Q: The target is a bacterial antitoxin of the YwqK family: MGAEEFGGDGVHVERHRDGSVRARGPVLDGKPEGYWEWFRLDGTKLRSGHFTDGEPVGEWATYDRQGRLYKTTQR

The starting binder is an antibody Fv: VH: QITLKESGPTLVKPTQTLTLTCTVSGFSVTYYSVHWIRQPPGKALEWLGVILLKGRTSYNAAFMSRLTITKDNSKNQVVLTMNNMDPVDTATYYCARLYPLYFALDYWGQGTLVTVSS VL: DIQMTQSPSSLSASVGDRVTITCKASQDVLNILAWYQQKPGKAPKLLIYDAEELHTGVPDRFSGSGYGTDFTFTISSLQPEDIATYFCQQGFNYPYTFGQGTKLEIK

The two are predicted to dock like this:
């Protein structure tokens, strides 16, 4: 994972050790781009936010285990 | 195959400016940000700052008045400049790569000890 | 700034022992918490990210847990090569901050 740049354009998925989705989002020009989501082992959404040119931008959100907005951070 | 290496002077006199260069291979500084961290002998790690992919910087407020981080994408280098060095700034200085999906420093350079003394 | 406080500051244990180190954040950092191993004279090595995810190549005897402000790092069966100082680090907000470290020694 950490030894390689992100793959080609399109949706990239990273997984927990058990194979469930940990993070997913678009890649453009070898970098995270657009809207990304992270998930807990139990499948609930953990956090979301946007990248532009591989940098976090805008409002980032975290969610409690009931799917409710917990906290926001401005990037 | 991913490597980061800090280079620069190992001895600096008080009031002088320190310049350290982090040279990376196995990845491009256009894709991953490189952070600077230091560790005084026997003490905790202190995060100094980062230059982000598009050139914006974020500095630890404790150092921001004398700290500058720049990068040269074509040379795959990130440069730390710290003005007005003092003996309390004696530390091992590291550069490290942030993996954006971990929000963690997944690869570190070996570090360079910088001693500040008369 | 978010302060990270580790306990204990030093620890001595025998090969095969279960070792537990704790880290407390002064503010909620969710699960954006990493653990590093640093051997004498060497750079830190990332072991765990997102509180519980093992970095590539890290042995299964290492584990982490926690959420919010209270985090635990465990070595299930201590090995001789685990002599090191261990640090937690929050990646939630700049400046990134580290715990003061736990020096682990083998009896």
């Amino acid at each position: 994972m950490g030894a390689e740049e992100f793959g080609g354009d399109g949706v990239h998925v990273e997984r927990h050790r058990d194979g469930s989705v940990r993070a997913r989002g678009p890649v453009l020009d070898g970098k995270p781009e657009g809207y990304w989501e992270w998930f807990r082992l139990d499948g609930t959404k953990l956090r979301s936010g946007h990248f532009t040119d591989g940098e976090p931008v805008g409002e980032w959100a975290t969610y409690d285990r009931q799917g409710r907005l917990y906290k926001t951070t401005q990037r | 195959q991913i490597t980061l290496k800090e280079s620069g002077p190992t001895l600096v006199k008080p009031t002088q400016t320190l310049t350290l260069t982090c040279t990376v291979s196995g990845f491009s500084v256009t894709y991953y940000s490189v952070h600077w961290i230091r560790q005084p002998p026997g003490k905790a790690l202190e995060w100094l700052g980062v230059i982000l992919l598009k050139g914006r910087t974020s500095y630890n407020a404790a150092f921001m008045s004398r700290l500058t981080i720049t990068k040269d994408n074509s040379k795959n280098q990130v440069v730390l400049t710290m003005n007005n060095m003092d003996p309390v700034d004696t530390a091992t200085y590291y550069c490290a790569r942030l993996y954006p999906l971990y929000f963690a420093l997944d690869y570190w350079g070996q570090g360079t000890l910088v001693t500040v003394s008369s | 700034d978010i302060q990270m406080t580790q306990s204990p500051s030093s620890l001595s244990a025998s090969v095969g022992d279960r070792v537990t180190i704790t880290c407390k954040a002064s503010q909620d950092v969710l699960n954006i918490l990493a653990w590093y191993q640093q051997k004498p004279g060497k750079a830190p090595k990332l072991l765990i990210y997102d509180a519980e995810e093992l970095h590539t190549g890290v042995p299964d005897r290492f584990s982490g847990s926690g959420y919010g402000t209270d985090f635990t790092f465990t070595i299930s069966s201590l090995q001789p090569e685990d002599i090191a100082t261990y640090f937690c680090q929050q990646g939630f907000n700049y400046p990134y901050t580290f715990g003061q470290g736990t020096k682990l020694e083998i009896k």

Where do they meet?

A: Mainly on the target's strands, where W36, W38 and W60 offer aromatic surface and E14, R22 and R47 offer charge. Target loops add F6, F51 and the acidic E5, D53 and E55. Numbering is sequential along each chain, not by an antibody scheme. All structures and binding effects here are predictions, not experimental findings.

Q: With the starting design as the reference, what does heavy-chain L53Y in CDR-H2 do?

A: Computed binding is about the same. Leucine lies against target G54 and E55, with a backbone hydrogen bond to E55. Tyrosine trades E55 for target K31 and D53, apparently an even exchange, and is not kept.

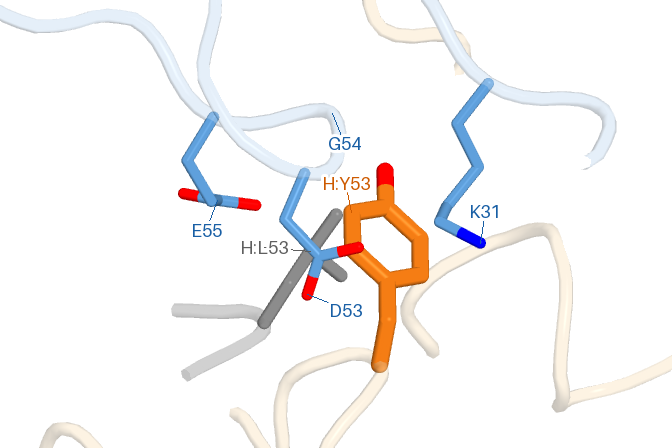
Heavy-chain L53Y near target K31, D53, G54 and E55, with the old side chain gray, the new one orange and the target's residues blue. Each close-up shows one of several predicted models, with close polar atoms joined by dashes; some don't hold up in repeat predictions, and the text doesn't count them.

Q: What about light-chain D50Q in CDR-L2?

A: That design scores far below the reference. Aspartate forms salt bridges with target R22 and R47, whereas neutral glutamine only grazes target W38 and L46. Losing the negative charge beside those arginines is the likely cost.

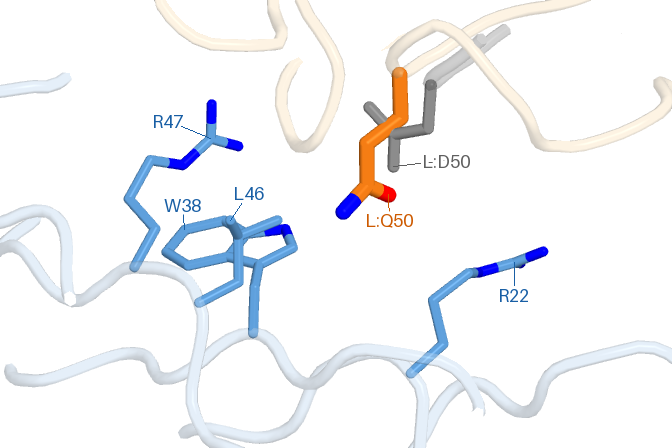
Light-chain D50Q with target R22, W38, L46 and R47.

Q: And heavy-chain R97Y, at the base of CDR-H3?

A: Computed binding goes down. Arginine has no stable target contact, and tyrosine reaches target A3, but heavy-chain L101 loses its backbone hydrogen bond to target W38. The arginine may help indirectly by shaping the loop.

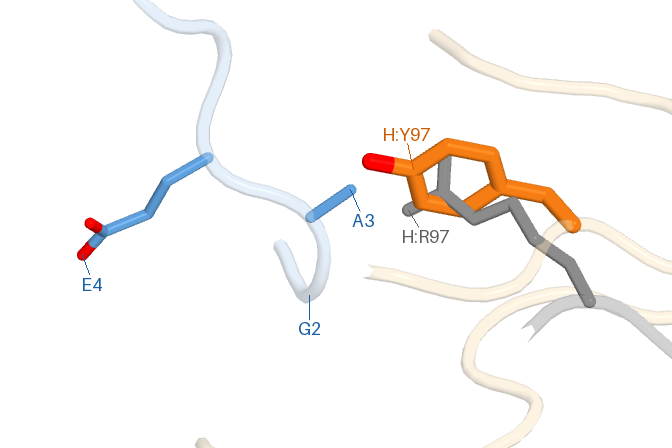
Heavy-chain R97Y with target G2, A3 and E4.

Q: How do heavy-chain L101D and Y107N, both in CDR-H3, fare together?

A: The design is predicted to bind much more weakly. L101 normally nestles among target F6, E14, W36, W38 and F51, while Y107 makes no lasting contact. The new pose is too uncertain to interpret. Burying a charge among aromatic rings is plausibly costly, though the replacements are not separated.

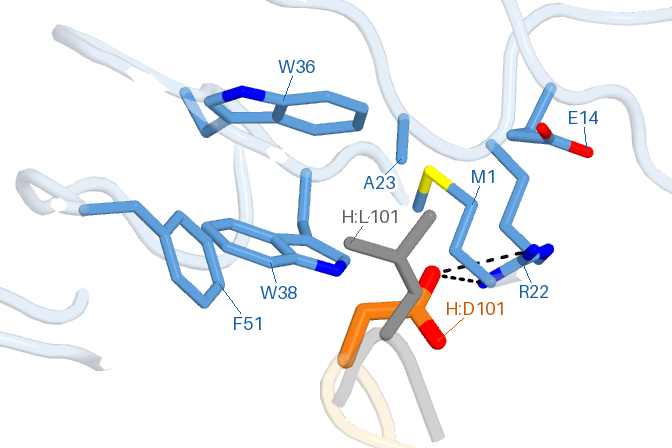
Heavy-chain L101D with target E14, R22, W36, W38 and F51.

Q: What happens with heavy-chain S28V and Y32H in CDR-H1?

A: The pair scores level with the reference and is not kept. Valine loses serine's faint contact with target E5. Histidine stays against E5 but lacks tyrosine's hydrogen bond to the backbone of target E4, suggesting that bond is dispensable.

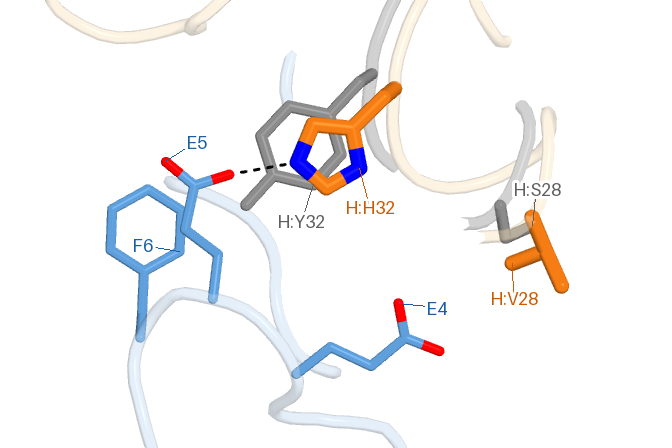
Heavy-chain S28V and Y32H with target E4, E5 and F6.

Q: And heavy-chain L101Y?

A: Computed binding goes down sharply. Tyrosine retains target W36, W38 and F51 and adds P32, but loses F6 and E14. Heavy-chain Y99 and P100 also come away from target F6. The larger ring seems to displace the loop from a site that fits leucine.

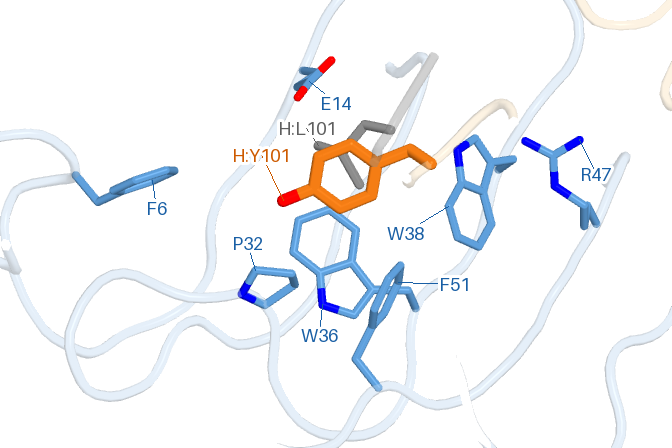
Heavy-chain L101Y with target F6, E14, P32, W36, W38 and F51.

Q: What if heavy-chain Y31N in CDR-H1 is combined with light-chain D50I?

A: This scores below the reference. Asparagine keeps tyrosine's contact with target K31 but not E5. Isoleucine touches target R22 but cannot replace the salt bridges. Heavy-chain Y102 gains hydrogen bonds to target E14 and R22, which may soften the loss, but each replacement's share is unknown.

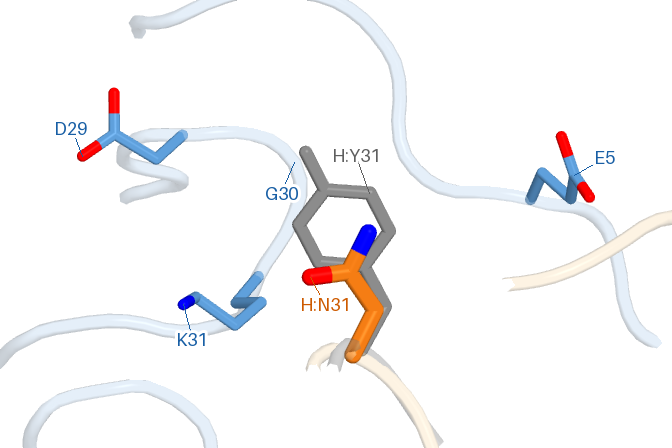
Heavy-chain Y31N with target E5, D29, G30 and K31.

Q: How does light-chain D50L do?

A: It is predicted to bind far more weakly. No reliable pose emerges, so the new contacts are unknown. Like glutamine and isoleucine, leucine has no charge to offer target R22 and R47, which points to a need for an acid here.

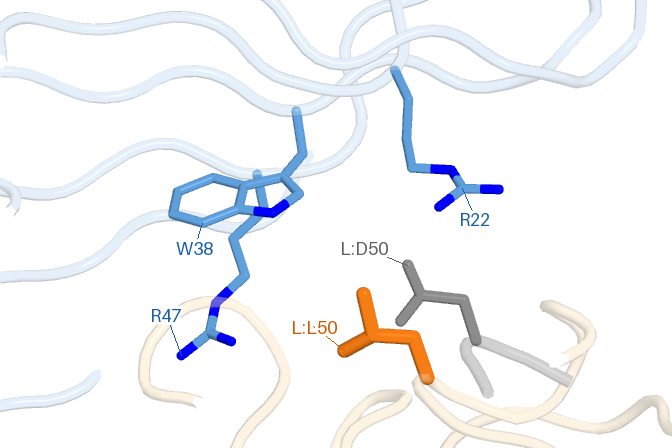
Light-chain D50L with target R22, W38 and R47.

Q: What about heavy-chain L52K with L53Y in CDR-H2?

A: Computed binding hardly moves, so the reference stands. Lysine keeps leucine's contact with target E55 and adds a salt bridge, while tyrosine hydrogen-bonds to the target backbone at D53, G54 and E55. The cost of stripping water from these polar groups may cancel the gain.

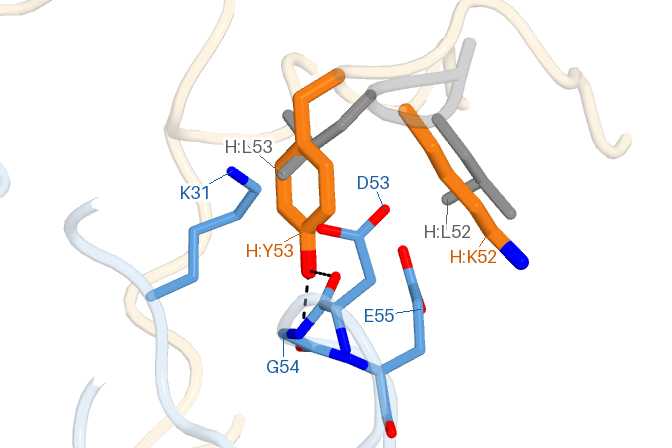
Heavy-chain L52K and L53Y with target K31, D53, G54 and E55, the old binder laid onto the new pose.

Q: And heavy-chain F103Q in CDR-H3 with light-chain D50Q?

A: The design scores far below the reference. Its pose is unreliable, but it removes both the ring that rests on target W38, R47 and W60 and the acid that pairs with target R22 and R47. D50Q alone already causes a large drop, so the effect of F103Q is unclear.

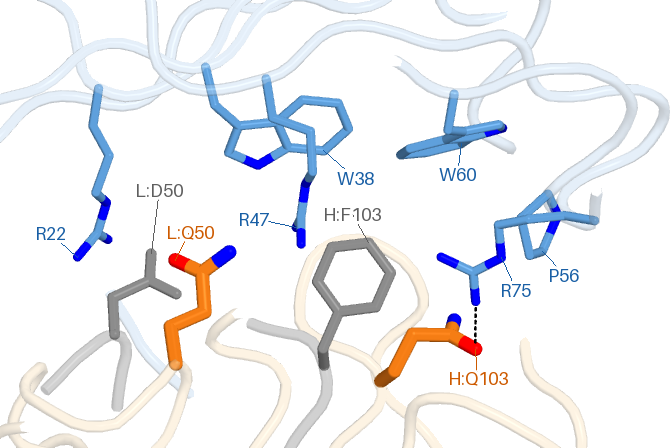
Heavy-chain F103Q and light-chain D50Q with target R22, W38, R47 and W60.

Q: What does heavy-chain Y31F do?

A: Predicted binding is essentially unchanged, and tyrosine stays. Phenylalanine preserves the contacts with target E5 and K31 and adds G30, so the hydroxyl appears to contribute little.

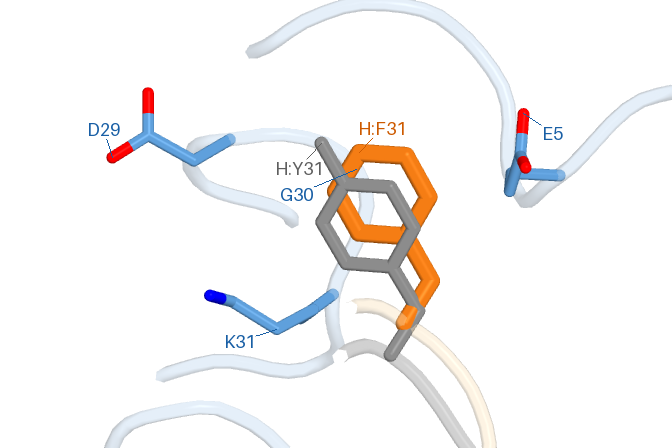
Heavy-chain Y31F with target E5, D29, G30 and K31.

Q: And heavy-chain L53I?

A: It is predicted to bind much more tightly and becomes the reference. Isoleucine keeps leucine's contacts with target G54 and E55, including the backbone hydrogen bond, and adds target K31. Heavy-chain Y32 also gains a hydrogen bond to target E5. Tyrosine reaches K31 too without benefit, so that contact is not a sufficient explanation. Isoleucine's branch next to the backbone may steady the loop.

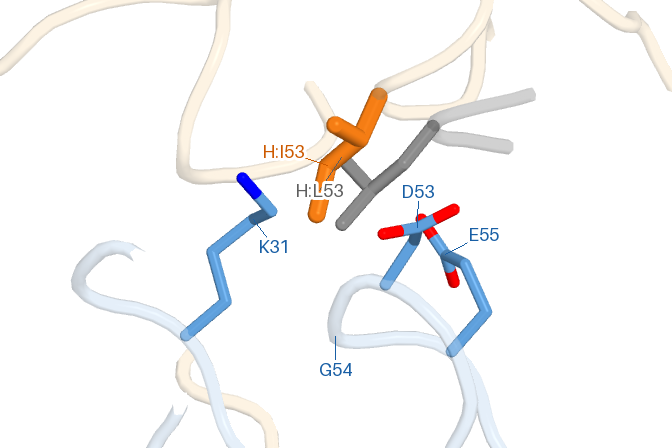
Heavy-chain L53I with target K31, D53, G54 and E55.

Q: What comes of heavy-chain Y99F in CDR-H3 with light-chain L30H in CDR-L1?

A: Computed binding goes down. Phenylalanine lacks the hydroxyl for tyrosine's hydrogen bond to target E14. Histidine keeps leucine's contacts with target T62 and K71 and hydrogen-bonds to T62, but loses target Y70. Either loss could be responsible.

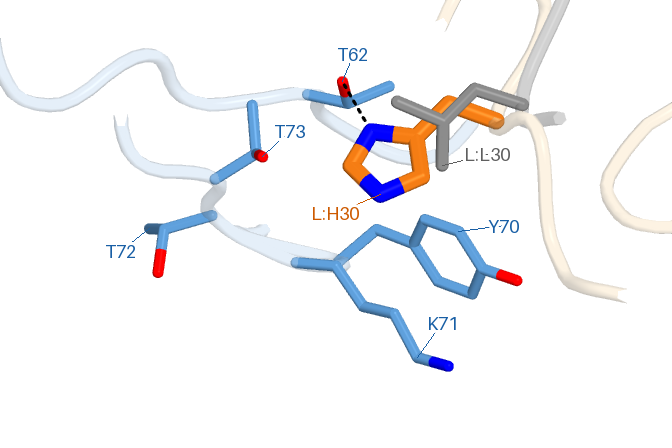
Light-chain L30H with target T62, Y70 and K71.

Q: How about light-chain E53Y in CDR-L2?

A: It scores below the reference. Glutamate's hydrogen bond to target H16 gives way to a ring lying against target H16, R22 and L41. Contacts also shift in CDR-H3, where heavy-chain P100 loses target F51 and heavy-chain L101 loses its backbone bond to target R22. The added bulk may disturb the wider fit.

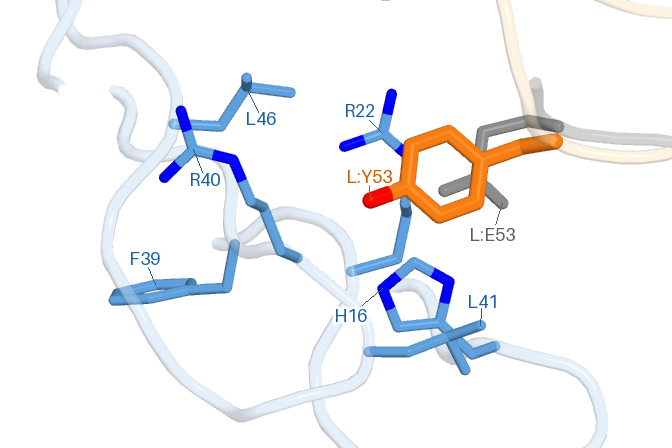
Light-chain E53Y with target H16, R22 and L41.

Q: And heavy-chain P100V with Y102K in CDR-H3?

A: Computed binding goes up, and both replacements join the reference. Proline touches target F6 and F51, whereas valine touches F51 and P56. Lysine lies against target R22 as tyrosine does. Valine may suit the hydrophobic patch better, but the contacts do not clearly explain the gain, and neither replacement can be credited alone.

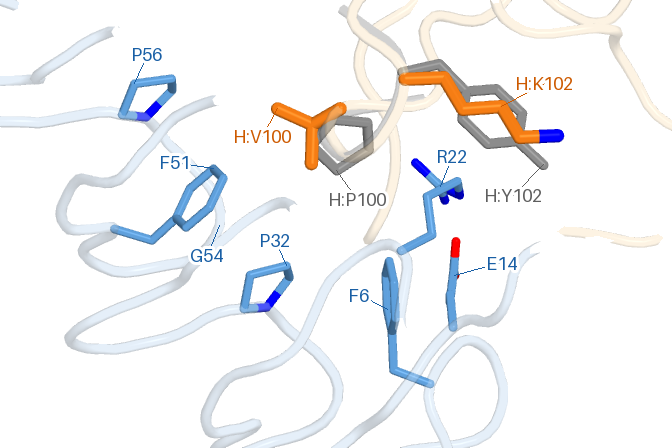
Heavy-chain P100V and Y102K with target F6, R22, F51 and P56.

Q: What does heavy-chain I53T do?

A: It scores about even with the reference, so isoleucine stays. Threonine exchanges contacts with target G54 and E55 for target K31 and a hydrogen bond to the backbone of target D53. Both residues branch at the beta carbon, consistent with shape mattering more than hydrophobicity here.

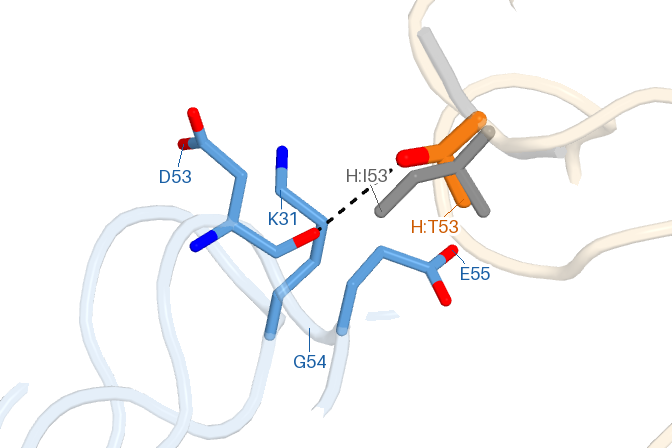
Heavy-chain I53T with target K31, D53, G54 and E55.

Q: What about light-chain N31A in CDR-L1?

A: This design is predicted to bind more tightly and becomes the reference. Asparagine touches target L46 and hydrogen-bonds to target R47, while alanine only brushes them. Lost contacts do not account for a gain, though a smaller side chain might relieve crowding around R47.

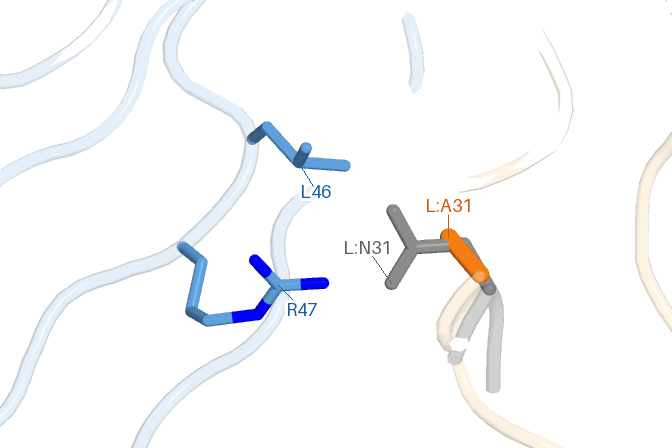
Light-chain N31A with target L46 and R47.

Q: And light-chain E53D?

A: Computed binding holds steady, and glutamate is retained. The shorter aspartate loses the hydrogen bond to target H16 and scarcely reaches H16 or R22. That bond therefore seems to matter little, which supports bulk or lost charge as the trouble with tyrosine here.

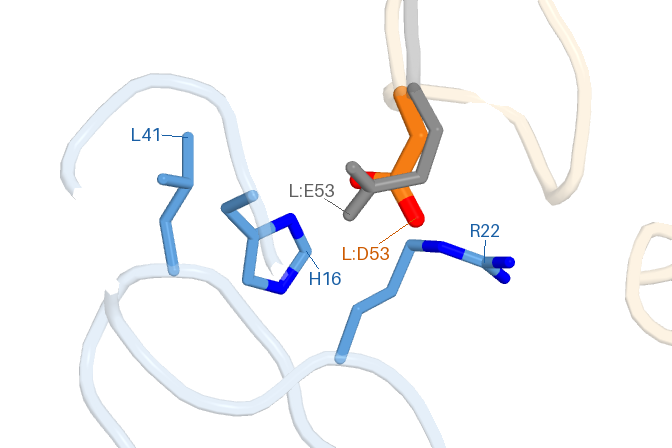
Light-chain E53D with target H16, R22 and L41.

Q: Which design is best overall?

A: The one carrying heavy-chain L53I, P100V and Y102K with light-chain N31A. It is predicted to bind much more tightly than the starting design, and its interface is modelled with confidence.

Its sequence is: VH: QITLKESGPTLVKPTQTLTLTCTVSGFSVTYYSVHWIRQPPGKALEWLGVILIKGRTSYNAAFMSRLTITKDNSKNQVVLTMNNMDPVDTATYYCARLYVLKFALDYWGQGTLVTVSS VL: DIQMTQSPSSLSASVGDRVTITCKASQDVLAILAWYQQKPGKAPKLLIYDAEELHTGVPDRFSGSGYGTDFTFTISSLQPEDIATYFCQQGFNYPYTFGQGTKLEIK

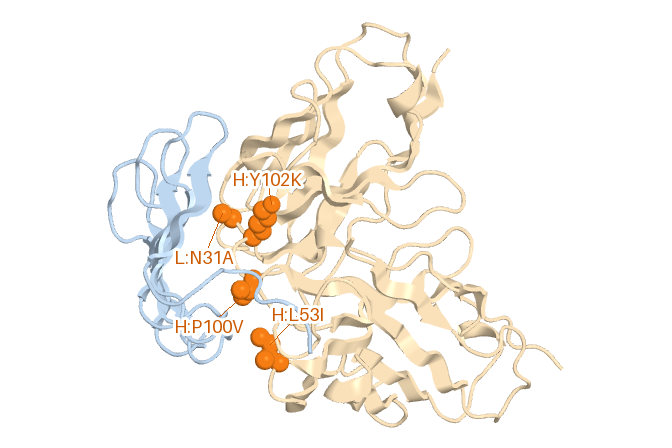
The whole final complex, with the target pale blue, the binder pale orange and the side chains that differ from the start as orange spheres.

Q: What does this target want from a binder?

A: The predictions favor a closely fitted hydrophobic CDR-H3, with an acid nearby for the target's arginines. Heavy-chain 101 suits leucine, set among target F6, W36 and F51, and light-chain 50 suits aspartate, paired with target R47. The best design also keeps heavy-chain Y99 bonded to target E14 and heavy-chain F103 against target W38, R47 and W60, although the evidence for each comes only from paired replacements.

Around that core, the predictions favor a beta-branched residue at heavy-chain 53, valine and lysine together at heavy-chain 100 and 102, a small alanine at light-chain 31, and either acid at light-chain 53. Heavy-chain 31 and 32 appear to tolerate related rings.

They argue against neutralizing light-chain D50, against a large ring or probably a charge at heavy-chain 101, and against tyrosine at heavy-chain 97 or light-chain 53. Extra polar bonds to the target loop from D53 to E55 do not by themselves raise computed binding, so side-chain shape looks like the better guide there.